The target is a phosphohistidine phosphatase from Cytophagales.

Target sequence: MKKLILIRHGKAQEAGNAEKDIDRTLTGTGFADSNRLGRALENKELFPDVIISSNAERAALTSNIIAEAVKYDSSQIRHNDMIYNASVRNLLDLVNNFKEVWDCVYIIGHNPSLSYLAEYLSNAEIGSVSPAGAVILRAEVEHWNEISKNTMYFENYYSPESMSNS

Starting minibinder: HPSEIVPLKIGKIVYALEILPDGSVRMKKYYLYGAKALDPKEERAELLKAAKKQGAPEKVIEFIKKLQ

The two are predicted to dock like this:
Amino acid sequence: MKKLILIRHGKAQEAGNAEKDIDRTLTGTGFADSNRLGRALENKELFPDVIISSNAERAALTSNIIAEAVKYDSSQIRHNDMIYNASVRNLLDLVNNFKEVWDCVYIIGHNPSLSYLAEYLSNAEIGSVSPAGAVILRAEVEHWNEISKNTMYFENYYSPESMSNS
Amino acid sequence: HPSEIVPLKIGKIVYALEILPDGSVRMKKYYLYGAKALDPKEERAELLKAAKKQGAPEKVIEFIKKLQ
């Protein structure tokens, strides 16, 4: 059983608030929503063996907030600079090269590639993942390199809207 | 009771100043890659400057003034 949890970073400040796009930081709403998502993941007992994050500031902050909520050591977060501008193929290659010992993996990344990957893997109509939204995918496979088109089951989707209504 | 989070940044250190429903404030620090620790007095001065420039709520400004 492999679980892949695809997380879009929380709401970030608009363009022009930082010199470089990669340095745009979370809004107060982005902080709150990321914490709420982390608590939802903890309550569902969806604990990560590893957290992998884009090196963009908004993603690094989101991953740190979620790590705290799920009691994951923030110093163990793996930052991967390929994720910031990743295509769907780049993300799929990353997933196919995960360590065999990992059974549950979080990826904190960006749209549109994150949303497209979720739909590619599950063949489900998921749509655009909200900021601080999470897509929960699972597969009954032995190896991560078996993950491809329509090999994962769409288990659930958490968003700020759905978490606000519960 | 929704809480409010005011983000402040000094270089590669990000501070989340949370105003809780009871009106109290708490602060968490996030050290991004390459961040360097600040001297506490310099940190307070830089936080106060950033908070005032951003127009942060008075409760946040008062909390920062009381940091040691």

All structures and changes in binding described here are computed predictions, not laboratory measurements.

The first step puts phenylalanine in place of the binder's Tyr33, a loop residue with no steady target contact. Predicted affinity increases, and this design becomes the reference, the one on which further substitutions are made and judged. Phe33 settles against the target's Asn55, Ala60 and His79, and binder Lys12 gains a salt bridge to target Asp23. The ring probably sits more easily on this patch without its hydroxyl.

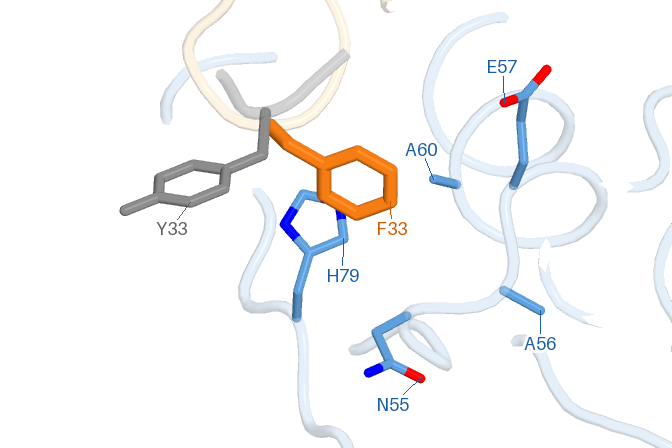
Phenylalanine (orange) in place of Tyr33 (gray), with target Asn55, Ala60 and His79 in blue. Throughout, dashed lines are the polar contacts of just the one model drawn; a bond that most other predictions lack is treated as absent in the text.

Next come phenylalanine in place of Leu20, threonine in place of Arg26, glutamate in place of Ala45 and leucine in place of Glu46, all at strand or helix positions off the interface. The result is a better predicted binder, and all four are carried forward. The new residues also miss the target, so contacts do not explain the gain.

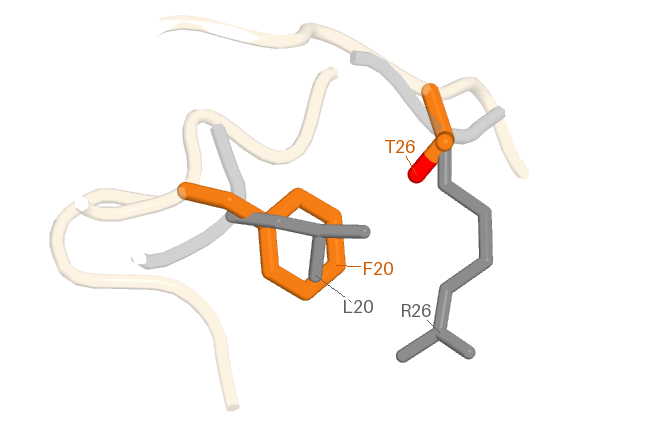
Threonine in place of Arg26 and phenylalanine in place of Leu20, with no target residue nearby.

On the binder's first strand, Lys9 forms a salt bridge with target Glu57 and a hydrogen bond to the backbone of target Asp23. With tyrosine in its place, predicted affinity decreases sharply. The tyrosine reaches the target's Thr25 and Leu26 backbone instead, and the Lys12 bridge to Asp23 disappears. This acidic patch seems to favor a positive charge at position 9.

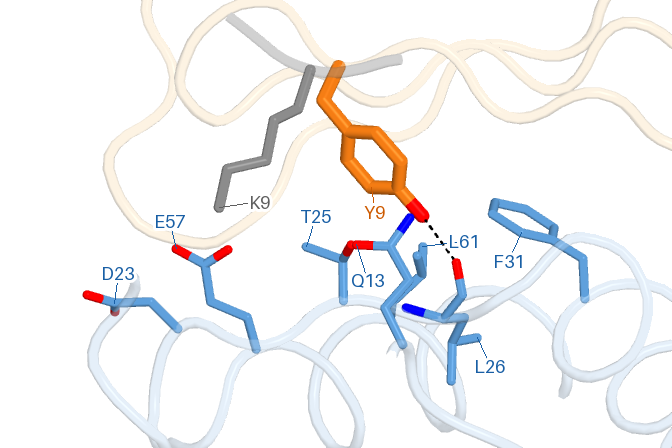
Tyrosine in place of Lys9, near target Asp23, Thr25, Leu26 and Glu57.

Alanine in place of Val14 trims a second-strand side chain that rests on target Phe31 and Leu61. This is a better predicted binder and becomes the reference. Ala14 keeps only Leu61, while binder Phe33 gains target Glu57 and binder Leu32 leaves target Ala60. A smaller residue may let the neighboring loop seat differently.

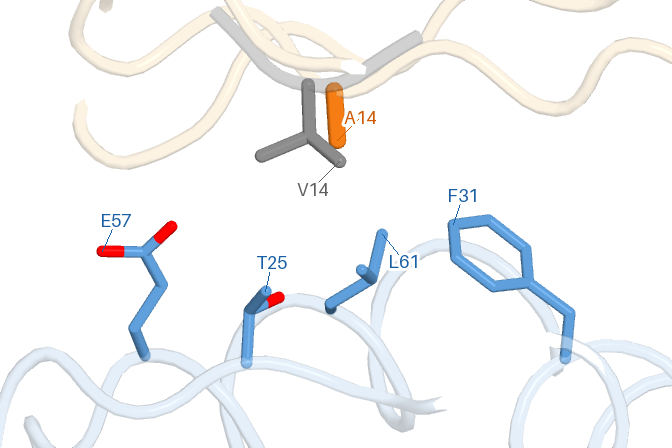
Alanine in place of Val14, beside target Phe31 and Leu61.

The fifth step combines valine in place of Ile5, leucine in place of Tyr31, phenylalanine in place of Leu32 and aspartate in place of Phe33. On the target, Ile5 covers Gly28, Phe31 and Ala32, Tyr31 grazes Asn64, Leu32 meets Glu57, Leu61 and Asn64, and Phe33 occupies the His79 patch. Predicted affinity decreases greatly. Leu31 and Asp33 make no lasting contact, Val5 loses Ala32, and Phe32 lies on target Ala60 and Leu61. Exchanging the ring at 33 for an acid near Glu57 is a plausible cause, though the substitutions cannot be separated.

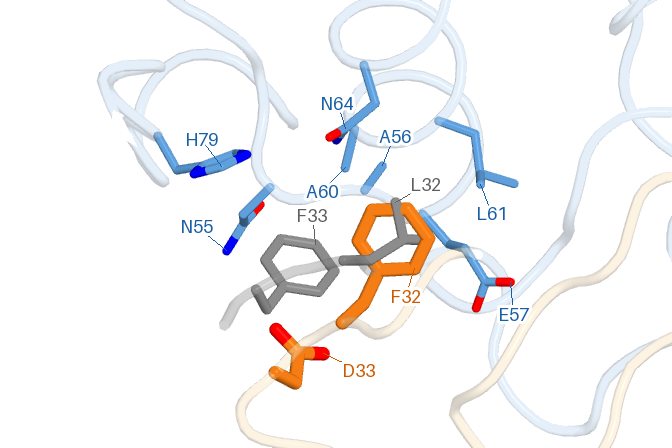
Phenylalanine in place of Leu32 and aspartate in place of Phe33, near target Glu57, Ala60, Leu61 and His79.

Histidine in place of Phe33 changes only the ring lying against target Asn55, Glu57, Ala60 and His79. The design is a poorer predicted binder. His33 keeps Asn55 and His79 and hydrogen-bonds to the Asn55 backbone, but gives up Glu57 and Ala60, and binder Lys12 loses a salt bridge to Glu57. The new bond apparently does not repay these losses.

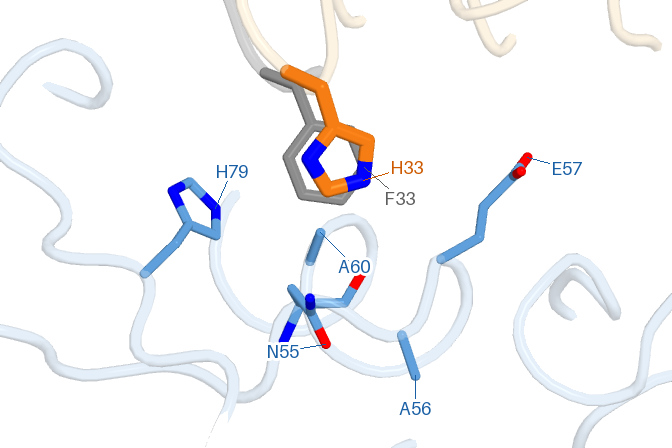
Histidine in place of Phe33, with target Asn55, Ala60 and His79.

The binder's Lys28, on the third strand, pairs with target Glu68. Phenylalanine in its place gives a much poorer predicted binder. The ring finds no steady partner, and binder Phe33 slips off target Glu57. Losing the charge pair is the likely cost.

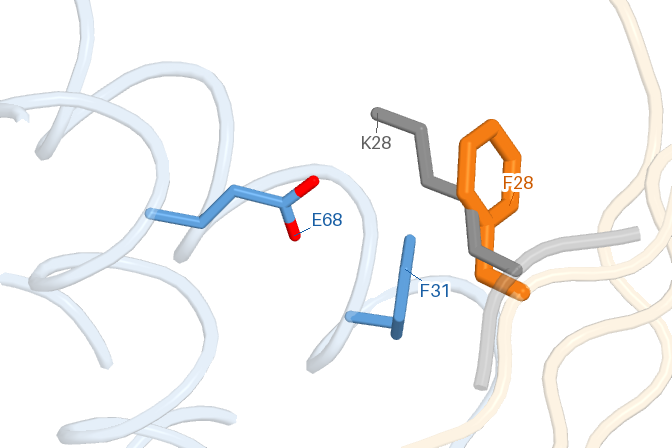
Phenylalanine in place of Lys28, near target Phe31 and Glu68.

Glutamate in place of Lys59 reverses a charge on the binder's second helix, away from the target. Predicted affinity is essentially unchanged, and the reference keeps its lysine. Binder Lys9 picks up a hydrogen bond to the target's Asp23 backbone, but Glu59 stays out of contact, which probably explains the indifference.

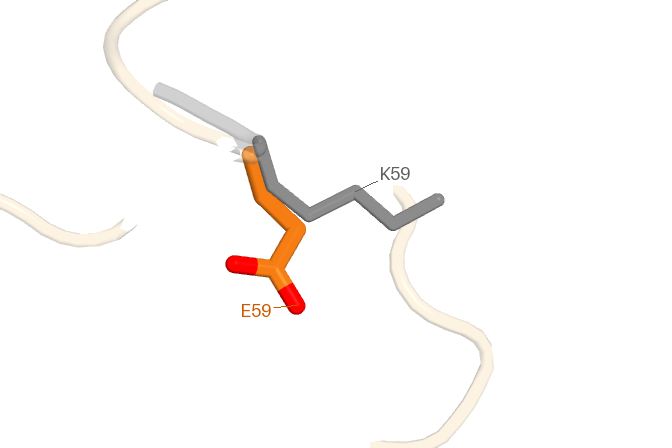
Glutamate in place of Lys59, with no target residue nearby.

The ninth step has arginine in place of Lys9, glutamine in place of Tyr15, and methionine in place of both Tyr30 and Leu32. Lys9 pairs with target Glu57, Tyr15 brushes target Phe31, and Leu32 lies on target Glu57, Leu61 and Asn64. Tyr30 spans the target's Phe31, Leu61, Asn64 and Ile65 and hydrogen-bonds to Glu68. Predicted affinity decreases steeply, and the binder cannot be placed reliably. I suspect the loss of Tyr30's broad contact, but nothing isolates it.

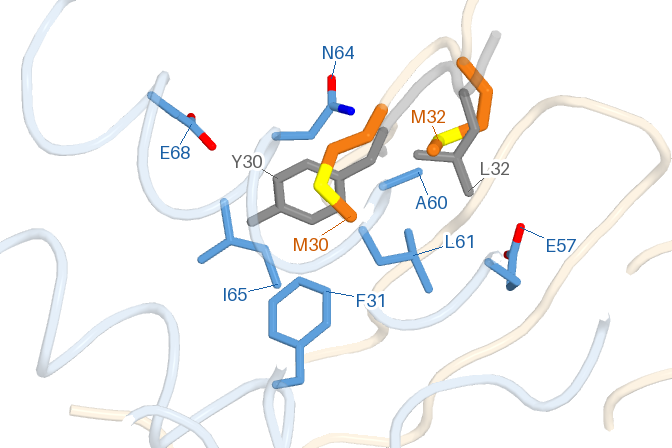
Methionine in place of Tyr30 and Leu32, with target Phe31, Leu61, Asn64 and Glu68.

Arginine in place of Pro7 alters a first-strand residue that leans on target Phe31. This is a far poorer predicted binder, with no trustworthy bound arrangement to inspect. A long, charged side chain may not fit where compact proline sits.

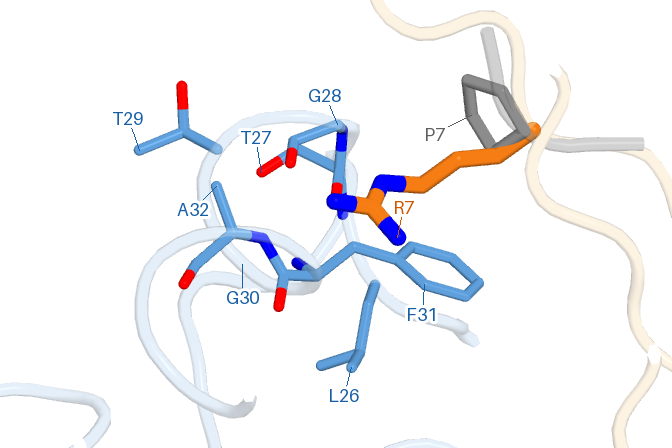
Arginine in place of Pro7, laid onto the reference's pose, near target Thr27, Gly28 and Phe31.

Valine in place of Pro7 then comes with methionine in place of Ala16, alanine in place of Lys28 and methionine in place of Phe33. On the target, the first two originals touch Phe31, the lysine Glu68 and the phenylalanine the His79 patch. There is a large decrease in predicted affinity, and the docking is too uncertain to read. Disturbing several anchors together may be responsible.

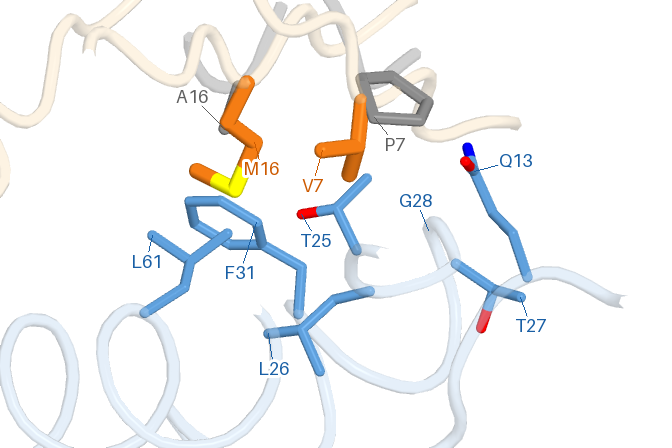
Valine in place of Pro7 and methionine in place of Ala16, around target Thr27 and Phe31.

With glutamine in place of Leu32, a polar side chain takes the loop position against target Glu57, Leu61 and Asn64. Predicted affinity decreases. Gln32 retains only Leu61, adding a hydrogen bond to its backbone, and binder Phe33 loses Glu57. Leucine's branched hydrocarbon seems to fill this space better.

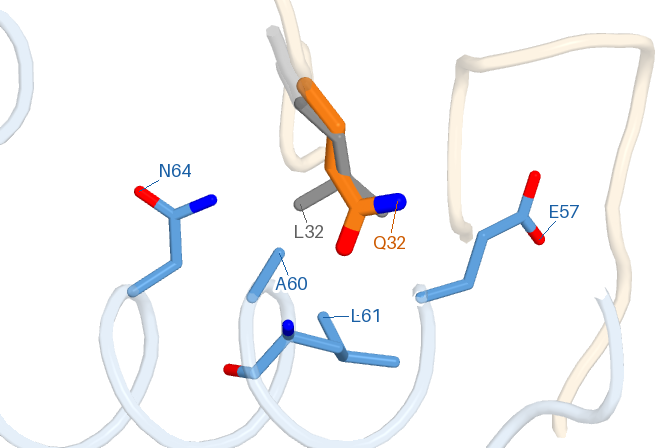
Glutamine in place of Leu32, with target Glu57, Leu61 and Asn64.

Leucine in place of Ala16 enlarges a second-strand residue facing target Phe31. The variant is a much poorer predicted binder. Leu16 still touches that ring, but binder Ile5 loses both it and target Ala32, as though the added bulk props the surfaces apart.

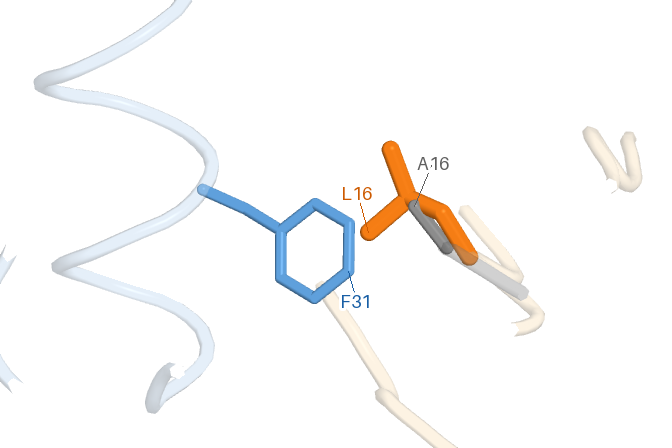
Leucine in place of Ala16, against target Phe31.

The next step brings asparagine in place of Lys12, serine in place of Lys29, tyrosine in place of Phe33 and proline in place of Asp39. Lys12 bridges target Asp23 and Glu57, Phe33 holds its patch, and the other two make no steady contact. Together they give a poorer predicted binder. Asn12 loses the salt bridges, while Tyr33 rests on target Asn55, Ala60 and His79 and hydrogen-bonds to the Asn55 and Glu57 backbones. Tyrosine can therefore fit here, and the blame cannot be assigned to any one substitution.

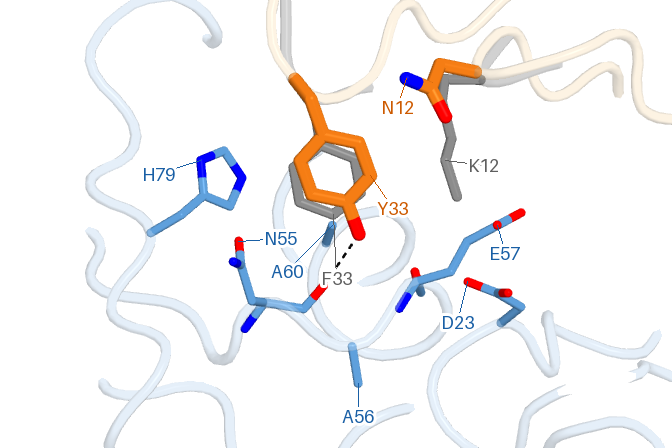
Tyrosine in place of Phe33 and asparagine in place of Lys12, near target Asp23, Asn55, Glu57 and His79.

Tyrosine in place of Lys12 changes that same loop partner of target Asp23 and Glu57, this time alone. Predicted affinity increases, making this the reference. Tyr12 lies against Glu57, and binder Pro7 gains contact with target Thr27. Packing by the ring appears to be worth more than the salt bridges, which often contribute little when exposed to water.

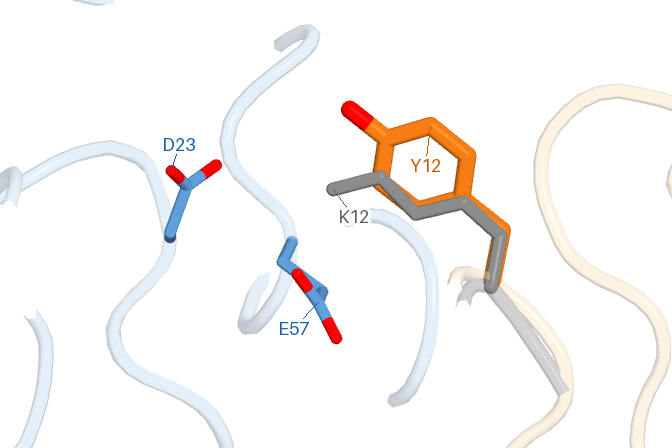
Tyrosine in place of Lys12, with target Asp23 and Glu57.

Asparagine in place of Tyr12 follows, along with lysine in place of Met27, proline in place of Tyr31 and arginine in place of Lys66. Tyr12 touches target Glu57 and Tyr31 just reaches target Asn64, while the others are off the interface. Predicted affinity decreases markedly. None of the new residues holds the target, and binder Leu32 and Phe33 lose Asn64 and Glu57, respectively. Proline may distort the strand leading into their loop, although the changes at 12 and 27 could matter as much.

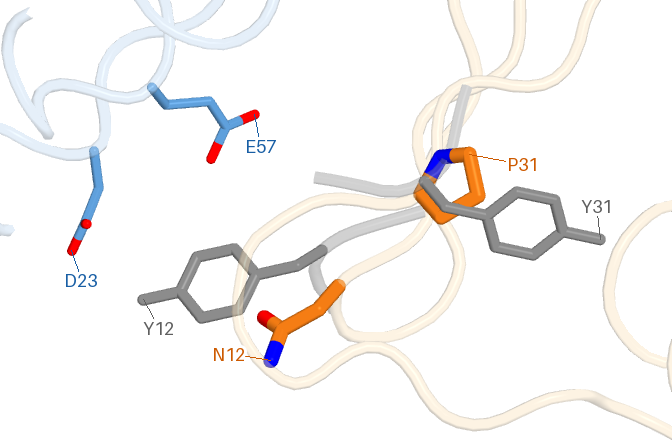
Asparagine in place of Tyr12 and proline in place of Tyr31, with target Asp23 and Glu57.

Lysine in place of Met27 is then tried alone, at a third-strand position with no steady target contact. It yields a far poorer predicted binder whose placement is uncertain. Interface contacts offer no explanation. Since strand side chains alternate sides and Lys28 points toward the target, Met27 probably faces the binder's core, where a charge could upset the fold.

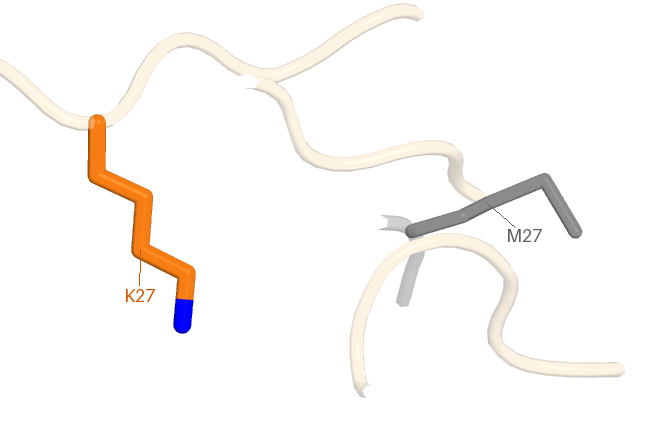
Lysine in place of Met27, laid onto the reference's pose, with no target residue nearby.

The best design is the reference that gained Tyr12, which also carries Ala14, Phe20, Thr26, Phe33, Glu45 and Leu46. It is a far better predicted binder than the start, with a confidently modelled interface.

Final sequence: HPSEIVPLKIGYIAYALEIFPDGSVTMKKYYLFGAKALDPKEERELLLKAAKKQGAPEKVIEFIKKLQ

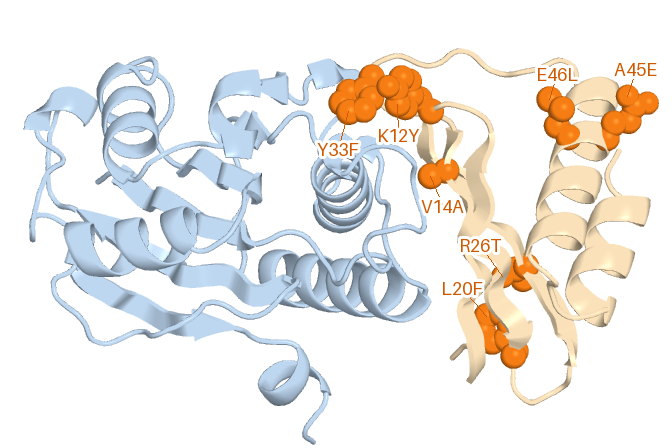
The final complex, with the target pale blue, the binder pale orange and the substituted side chains as orange spheres.

Against this target, the predictions favor a largely nonpolar sheet face laid over the helices bearing Phe31 and Leu61. The binder's Ile5 and Tyr30 supply broad contact, with the tyrosine also hydrogen-bonding to target Glu68, while compact Pro7, Ala14 and Ala16 seem to allow a close approach. In the binder's loops, they favor leucine at 32, phenylalanine at 33 for the His79 patch, and tyrosine at 12 against target Glu57. Lysine is preferred at 9, opposite Glu57, and at 28, although its bridge to Glu68 is not a steady feature of the final model. They disfavor bulk at binder positions 7 and 16, aromatic rings replacing those two lysines, polar residues at 32 and 33 even when these add hydrogen bonds, and lysine in place of the probably buried Met27.